Engineer: The target is macrophage migration inhibitory factor (MIF) from Actinobacillus. The site is mostly loops, with some strand residues, and the binder is an antibody Fv.

Target: MPFLFLKTNVAISPEQEVKLKTAFGKAIALVPNKSEAVLMMELQDNARMWLRGSQPPMAFIKLSLFANPQHLGYPELTAMLTQQVAEILPILPENVYIQFDDIQAWGVNGFYLE

Starting design: VH: QVQLVQSGAEVKKPGASVKVSCKASGYTSTNHGLNWMRQAPGQGLEWMGWIFIRSGRTTYADKFQGRVTFTLDTSISTAYMELSRLRSDDTAVYYCARQNLDTFSLDYWGQGTLVTVSS VL: DVVMTQSPLSLPVTLGQPASISCRSSQSPRGNVLTHYLHWYLQKPGQSPQLLIYLISYRQSGVPDRFSGSGSGTDFTLKISRVEAEDVGVYYCMQFWNQLFTFGQGTKLEIK

Modelled complex:
């Protein structure tokens, strides 16, 4: 069960929100056995953020992924997510940070997965 | 290619046990479940239970609780289903199937193993 | 326990015509009857079952787009827009709920 969190200091319009949701839903399939069908996503805009001592437009993406200890697809996903953010939001690729968490234990629908 | 290859057909007498094997190939991840189903002649599919490949934790359907045991030998990528105290109504084709742990769908199935219980 | 009831149990269809198979869950009436974990399998004559549709409406890789799934509440439907000879077999719905998998009784699709 992947969870994608995006935090940005820029505003996200309703149109941009749908574009991001669609783009990220497509991108998650670069990780084996993941698809938009199981992706939970949170987008947080207008955050108070600093990068390299200043406040350029920026984004932080954190992915929590169950059952991918070999980190398959992470280089491709890094490139794709960075490109999608830069195409949809007024954010330069150099101002996008991405963190991957490989989660060994997950709960879904009241069931514990390990 | 993902494949699940099961052991061959078996003929057993009532009261005996049977152990069916399911060998996985074409994927190296232990981040899947494995399910066992059976299908009596001319009947529908019946779920027997599942095992988590990484932990070995099992869940058995109530009907089979106390008669079925799932085990793993990860060194040879093989799972086993053992059914004890066989009855004639245990005659069926037994299937293993790989479980996607994100969707809980059964995405790849073994070829099936016919177990015949007769006196 | 959940019971999955399929309708019809036998479905003769003319080649090229549409087909529709329903599946109903017997879940509790207290409004927890919606399930996301509903899947469809096809068992062709003499073969093992194969995954067709997962999570109500998502096609498994390699499944033709003439197959579609839908559902609301406790009622789920598999549709074939134009039946082909290779679609012959028994169709099963399956629900995952409360750590248990439950199959419907199956629908036999045949060409008349």

Analyst: All structures and outcomes here are computed, and none of these binders has been made or measured. H: and L: mark the binder's heavy and light chains, and unprefixed residues are the target's. Numbering is sequential along each chain.

Engineer: Does H:Arg54Phe + L:Tyr54Phe make a better or a worse binder?

Analyst: A worse one, by prediction, so the start stays. H:Arg54 in CDR-H2 hydrogen-bonds to the Gln104 backbone and rests against Glu114, while framework L:Tyr54 grazes Ser35 and Ala37. The variant cannot be placed reliably. Phenylalanine cannot supply arginine's hydrogen bond, but either replacement could be responsible.

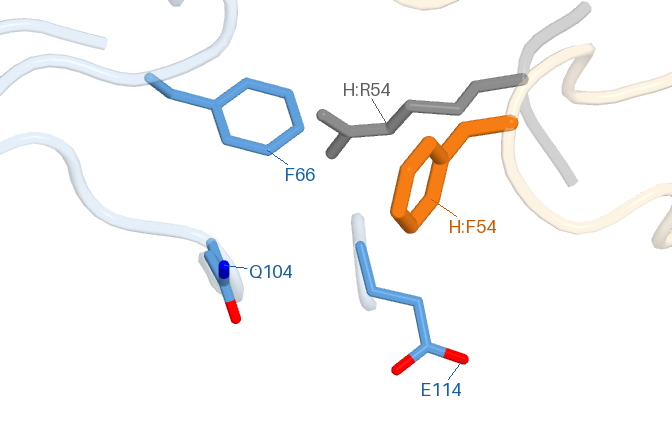
H:Arg54Phe near Phe66, Gln104 and Glu114, with the old side chain gray, the new one orange and target residues blue. Dashes in these pictures mark polar contacts in a single prediction; the discussion ignores those that don't recur across predictions.

Engineer: Is L:Tyr58Trp affinity-enhancing, affinity-reducing or neutral?

Analyst: It is predicted to enhance affinity and is carried forward. At this CDR-L2 position, tyrosine lies against Ala37, and the larger indole also covers Glu36, which plausibly helps. Elsewhere, H:His32 and H:Asn100 gain hydrogen bonds to Asn33, while losses include H:Asn31's bond to Ala67 and H:Arg57's salt bridge with Glu114.

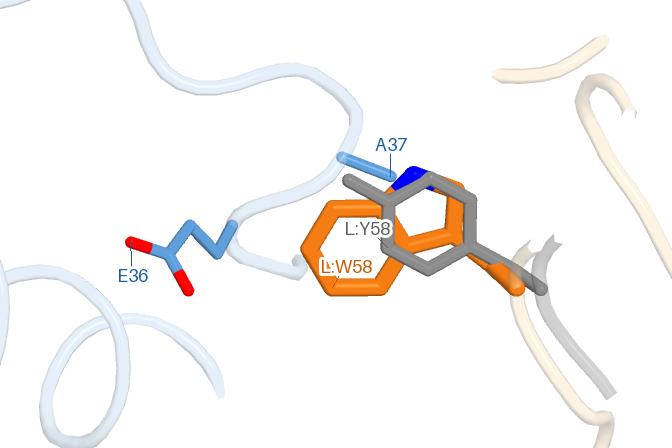
L:Tyr58Trp beside Glu36 and Ala37.

Engineer: With H:His32Leu + L:Leu55Phe added, is the complex more or less stable?

Analyst: Less stable as modelled, so neither is kept. H:His32 in CDR-H1 hydrogen-bonds to Asn33, and L:Leu55 in CDR-L2 sits against Ala37. The new contacts are uncertain. Losing a polar partner for Asn33 could hurt, as could crowding Ala37.

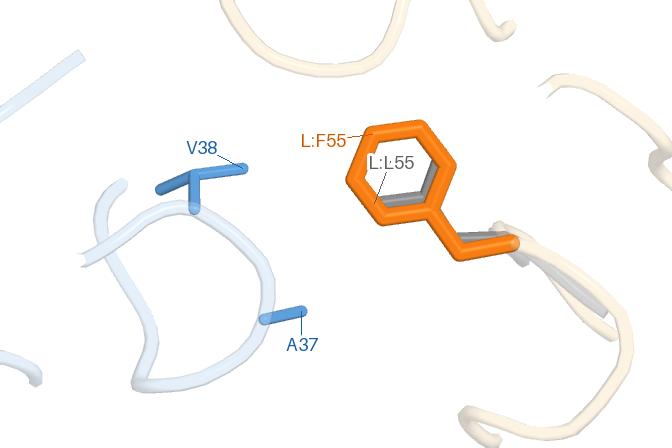
L:Leu55Phe beside Ala37 and Val38.

Engineer: Is the binder better or worse with H:Asn100Leu + H:Leu101Ile in CDR-H3?

Analyst: Predicted worse, and both are dropped. H:Ile101 keeps the contact with Phe66 and adds Met1 and Leu113. However, H:Leu100 merely leans on Asn33, where asparagine bonds to the backbone, and H:His32 loses its hold on Asn33 too. The extra packing apparently fails to repay those hydrogen bonds.

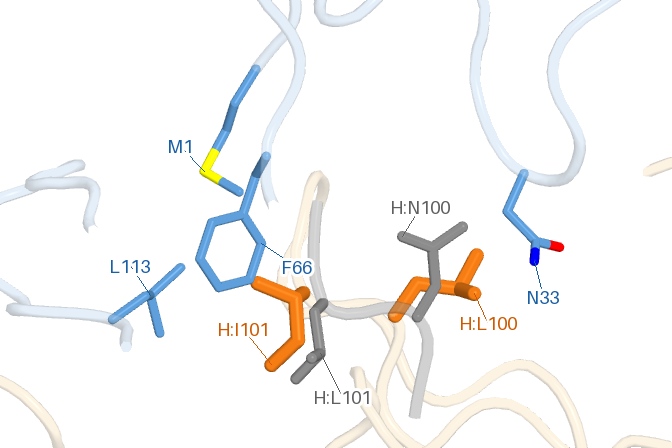
H:Asn100Leu + H:Leu101Ile among Met1, Asn33, Phe66 and Leu113.

Engineer: How do you categorise H:Asp102Ile + L:Gln99Val?

Analyst: Strongly affinity-reducing in the prediction, so it is discarded. H:Asp102 in CDR-H3 bonds to the Met1 backbone, forms a salt bridge with Lys34 and touches Val38. L:Gln99 in CDR-L3 meets Phe111. No dependable arrangement emerges for the variant. I suspect the missing carboxylate, though the pair does not isolate it.

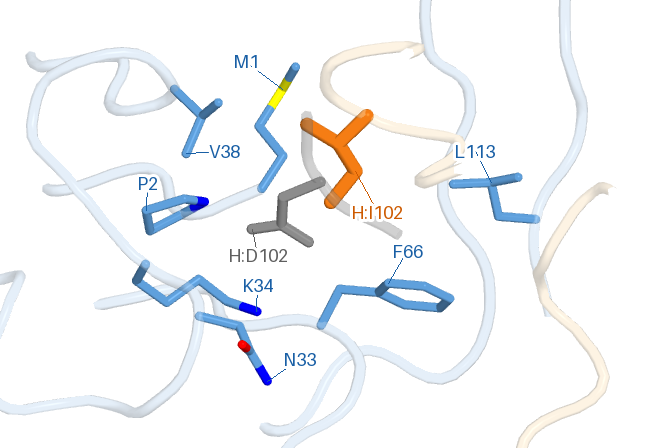
H:Asp102Ile with nearby residues including Met1, Lys34 and Val38.

Engineer: Does L:Trp58Glu leave the complex more or less stable?

Analyst: Far less stable by computation, so tryptophan stays. Its ring covers Glu36 and Ala37, whereas glutamate's placement is unresolved. Glutamate probably gives up the packing that tyrosine and tryptophan offer, and may repel Glu36.

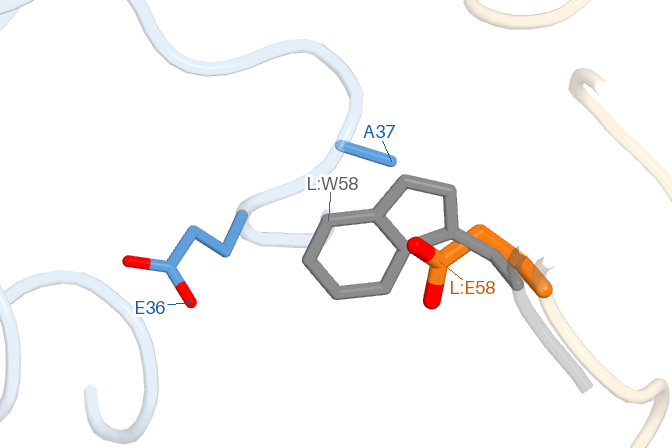
L:Trp58Glu beside Glu36 and Ala37.

Engineer: Does H:Phe52Asn + L:Gln99Gly give a better or a worse binder?

Analyst: A better predicted binder, now the best design so far. In CDR-H2, H:Phe52's packing against Phe111 and Leu113 gives way to a hydrogen bond from H:Asn52 to the Glu114 backbone. L:Gly99 only brushes Phe111, where glutamine rests against it. Elsewhere, H:Phe104 regains Val108 and H:Arg57 loses its bond to Tyr112. A small amide may suit the target's chain end, but the replacements cannot be judged separately.

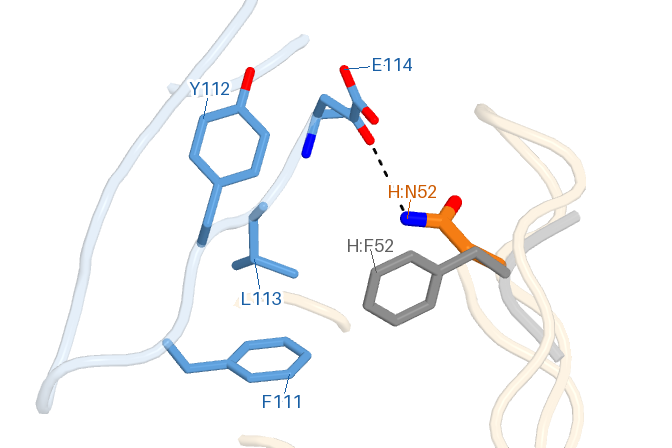
H:Phe52Asn beside Phe111, Tyr112, Leu113 and Glu114.

Engineer: Which affinity category fits L:Phe101Ser?

Analyst: Neutral, as predicted, and it is not adopted. Neither side chain at this CDR-L3 position makes lasting contact with the target, which fits that outcome.

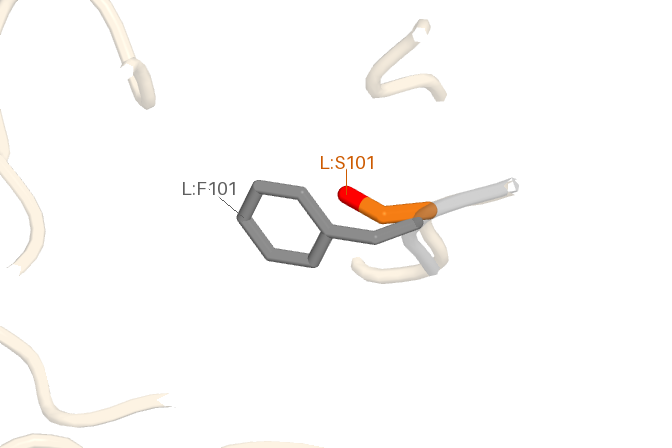
L:Phe101Ser, with no target residue close enough to draw.

Engineer: If H:Arg54Tyr + H:Phe104Asp + L:Tyr54Trp goes in, what happens to the complex's stability?

Analyst: It is expected to fall sharply, so none is retained. H:Arg54 bonds to Gln104, L:Tyr54 contacts Ala37, and H:Phe104 in CDR-H3 nestles against Val108, Phe111 and Leu113. The variant has no trustworthy geometry. Aspartate against that hydrophobic strand patch seems costly, though all three may contribute.

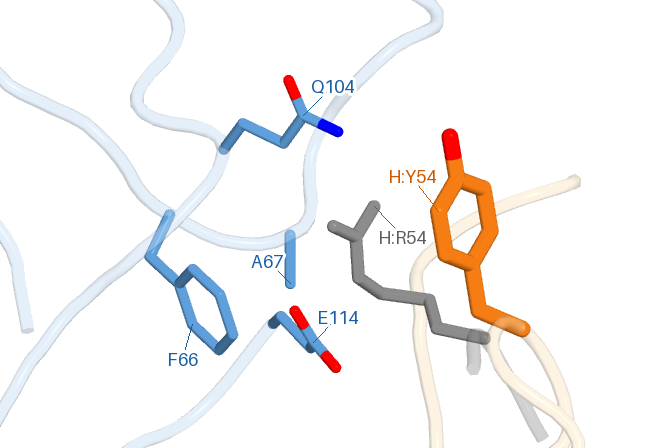
H:Arg54Tyr near Phe66, Ala67, Gln104 and Glu114.

Engineer: Is H:Ser29His + H:Asn31Trp, in CDR-H1, better or worse for binding?

Analyst: Worse in the model, and it is set aside. H:Trp31 extends asparagine's Phe66 contact to Ala67 and Pro69, but H:Arg54 loses Ala67. H:His29 lacks even serine's faint touch on Asn33. The indole may be displacing a useful neighbour.

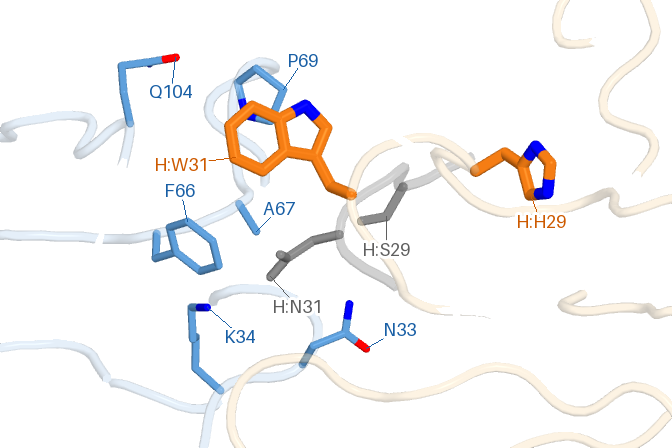
H:Ser29His + H:Asn31Trp with residues including Asn33, Phe66, Ala67 and Pro69.

Engineer: Categorise H:Thr58Ile + L:Asn32Gly + L:Asn98Gln.

Analyst: Affinity-enhancing by prediction, and all three carry forward. In CDR-L3, L:Asn98 skims Gly110 and Phe111, while the longer glutamine reaches the Asn109 backbone with a hydrogen bond. The other positions, in CDR-H2 and CDR-L1, have no persistent target contact before or after. H:Asn31 also trades Phe66 packing for bonds to Gln70 and the Ala67 backbone. These bonds may explain the gain, but no single replacement can be credited.

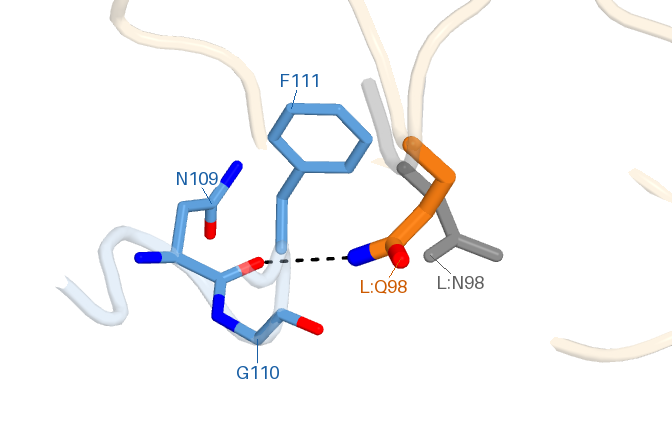
L:Asn98Gln beside Asn109, Gly110 and Phe111.

Engineer: Is the complex more or less stable with H:Asn31Gly?

Analyst: Less stable as computed, so asparagine remains. Glycine loses the bonds to Ala67 and Gln70 and scarcely reaches the target. H:Thr28 picks up a bond to Gln70, apparently too little to compensate.

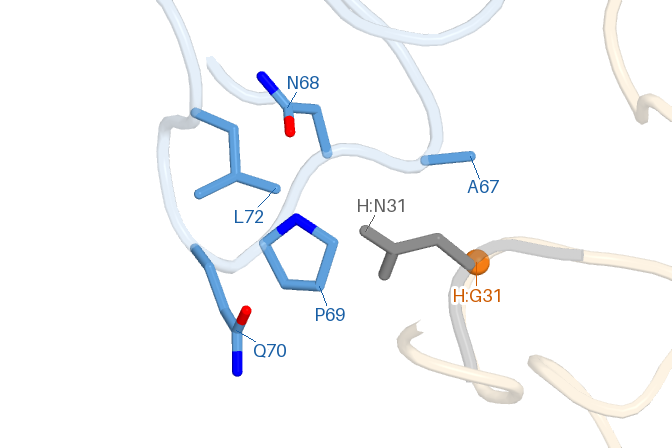
H:Asn31Gly near Ala67, Asn68, Pro69, Gln70 and Leu72.

Engineer: Does H:Arg54Lys improve or worsen the binder?

Analyst: It worsens predicted binding, and arginine stays. Both residues lie against Phe66, Ala67 and Glu114 and bond to the Gln104 backbone, so the contacts do not explain the difference.

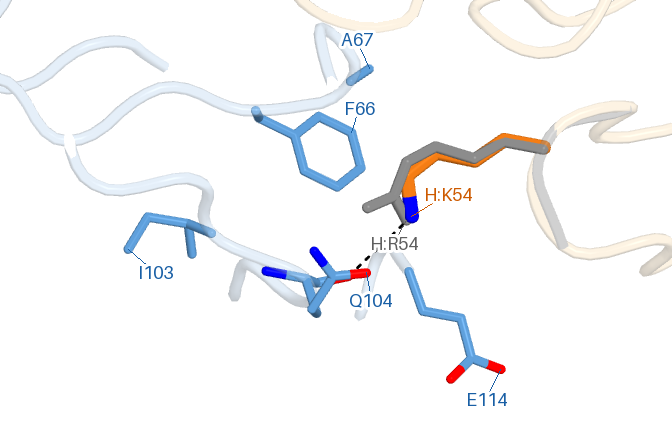
H:Arg54Lys among Phe66, Ala67, Ile103, Gln104 and Glu114.

Engineer: How does L:Phe101Ser affect affinity in the best design so far?

Analyst: It is again predicted to be neutral and is left out. Both side chains still lack steady contact with the target.

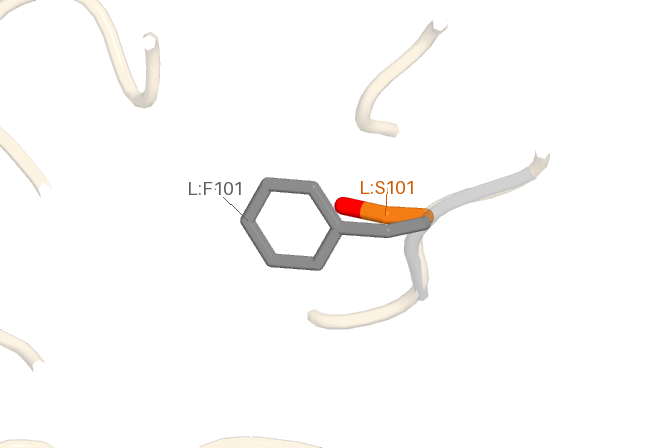
L:Phe101Ser, with no target residue within drawing range.

Engineer: Does H:Ser29Phe + H:His32Asn make the complex more or less stable?

Analyst: More stable in the model, making it the best design so far. H:Asn32 preserves histidine's hydrogen bond to Asn33 without its packing, and neither H:Ser29 nor H:Phe29 engages the target steadily. L:Tyr54 gains contact with Ala37, while H:Arg57 loses a salt bridge with Glu114 and H:Leu101 leaves Phe66. These shifts offer no clear reason for the gain.

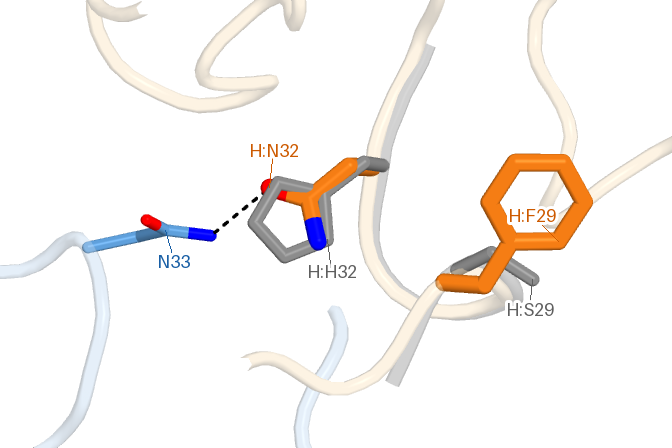
H:Ser29Phe + H:His32Asn shown with Asn33.

Engineer: Is the binder better or worse with H:Thr103Ile + H:Asp107Glu + L:Leu55Gly?

Analyst: Far worse by prediction, so it is rejected. In CDR-H3, H:Ile103 settles against Val38, which threonine only grazes, and H:Glu107 stays as marginal to Asn33 as aspartate. L:Gly55 loses leucine's contact with Ala37. That loss and glycine's flexibility are plausible causes, though not isolated here.

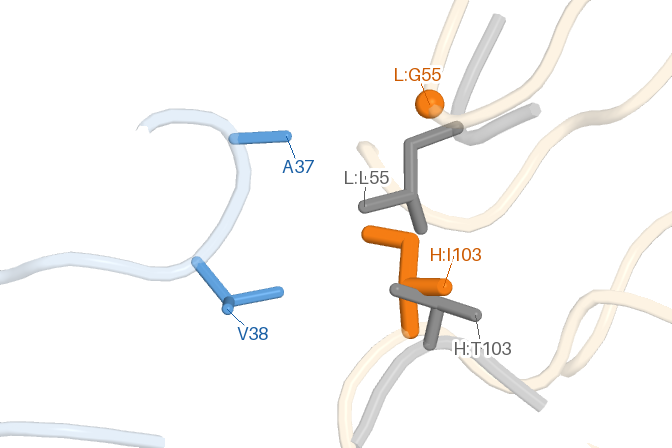
H:Thr103Ile + L:Leu55Gly beside Ala37 and Val38.

Engineer: Which design is best overall?

Analyst: The one carrying H:Ser29Phe + H:His32Asn + H:Phe52Asn + H:Thr58Ile + L:Asn32Gly + L:Tyr58Trp + L:Asn98Gln + L:Gln99Gly. It is predicted to bind far better than the start, with a confidently modelled interface.

Final design: VH: QVQLVQSGAEVKKPGASVKVSCKASGYTFTNNGLNWMRQAPGQGLEWMGWINIRSGRITYADKFQGRVTFTLDTSISTAYMELSRLRSDDTAVYYCARQNLDTFSLDYWGQGTLVTVSS VL: DVVMTQSPLSLPVTLGQPASISCRSSQSPRGGVLTHYLHWYLQKPGQSPQLLIYLISWRQSGVPDRFSGSGSGTDFTLKISRVEAEDVGVYYCMQFWQGLFTFGQGTKLEIK

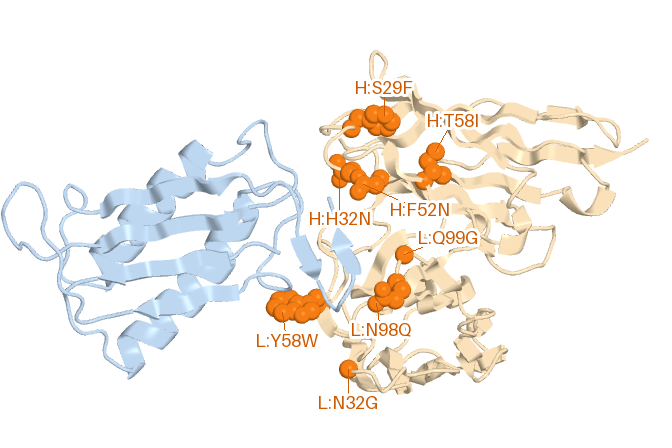
The final complex, with the target pale blue, the binder pale orange and side chains that differ from the start as orange spheres.

Engineer: What does this target want from a binder?

Analyst: The predictions favor amides that hydrogen-bond to its loops: H:Asn31 at Ala67 and Gln70, H:Asn32 and H:Asn100 at Asn33, H:Asn52 at Glu114, and L:Gln98 at Asn109. They also favor keeping H:Arg54 by Gln104 and acidic H:Asp102 by Met1 and Lys34. Packing comes from aromatic H:Phe104 and L:Phe96 around Phe111, and from L:Leu55 and L:Trp58 over Ala37.

Single replacements support L:Trp58, H:Asn31 and H:Arg54 most directly, while the rest relies on contacts and combined replacements. The predictions argue against placing acids beside Glu36 or the hydrophobic strand patch, stripping side chains from around Ala37, and trading loop hydrogen bonds for hydrophobic bulk.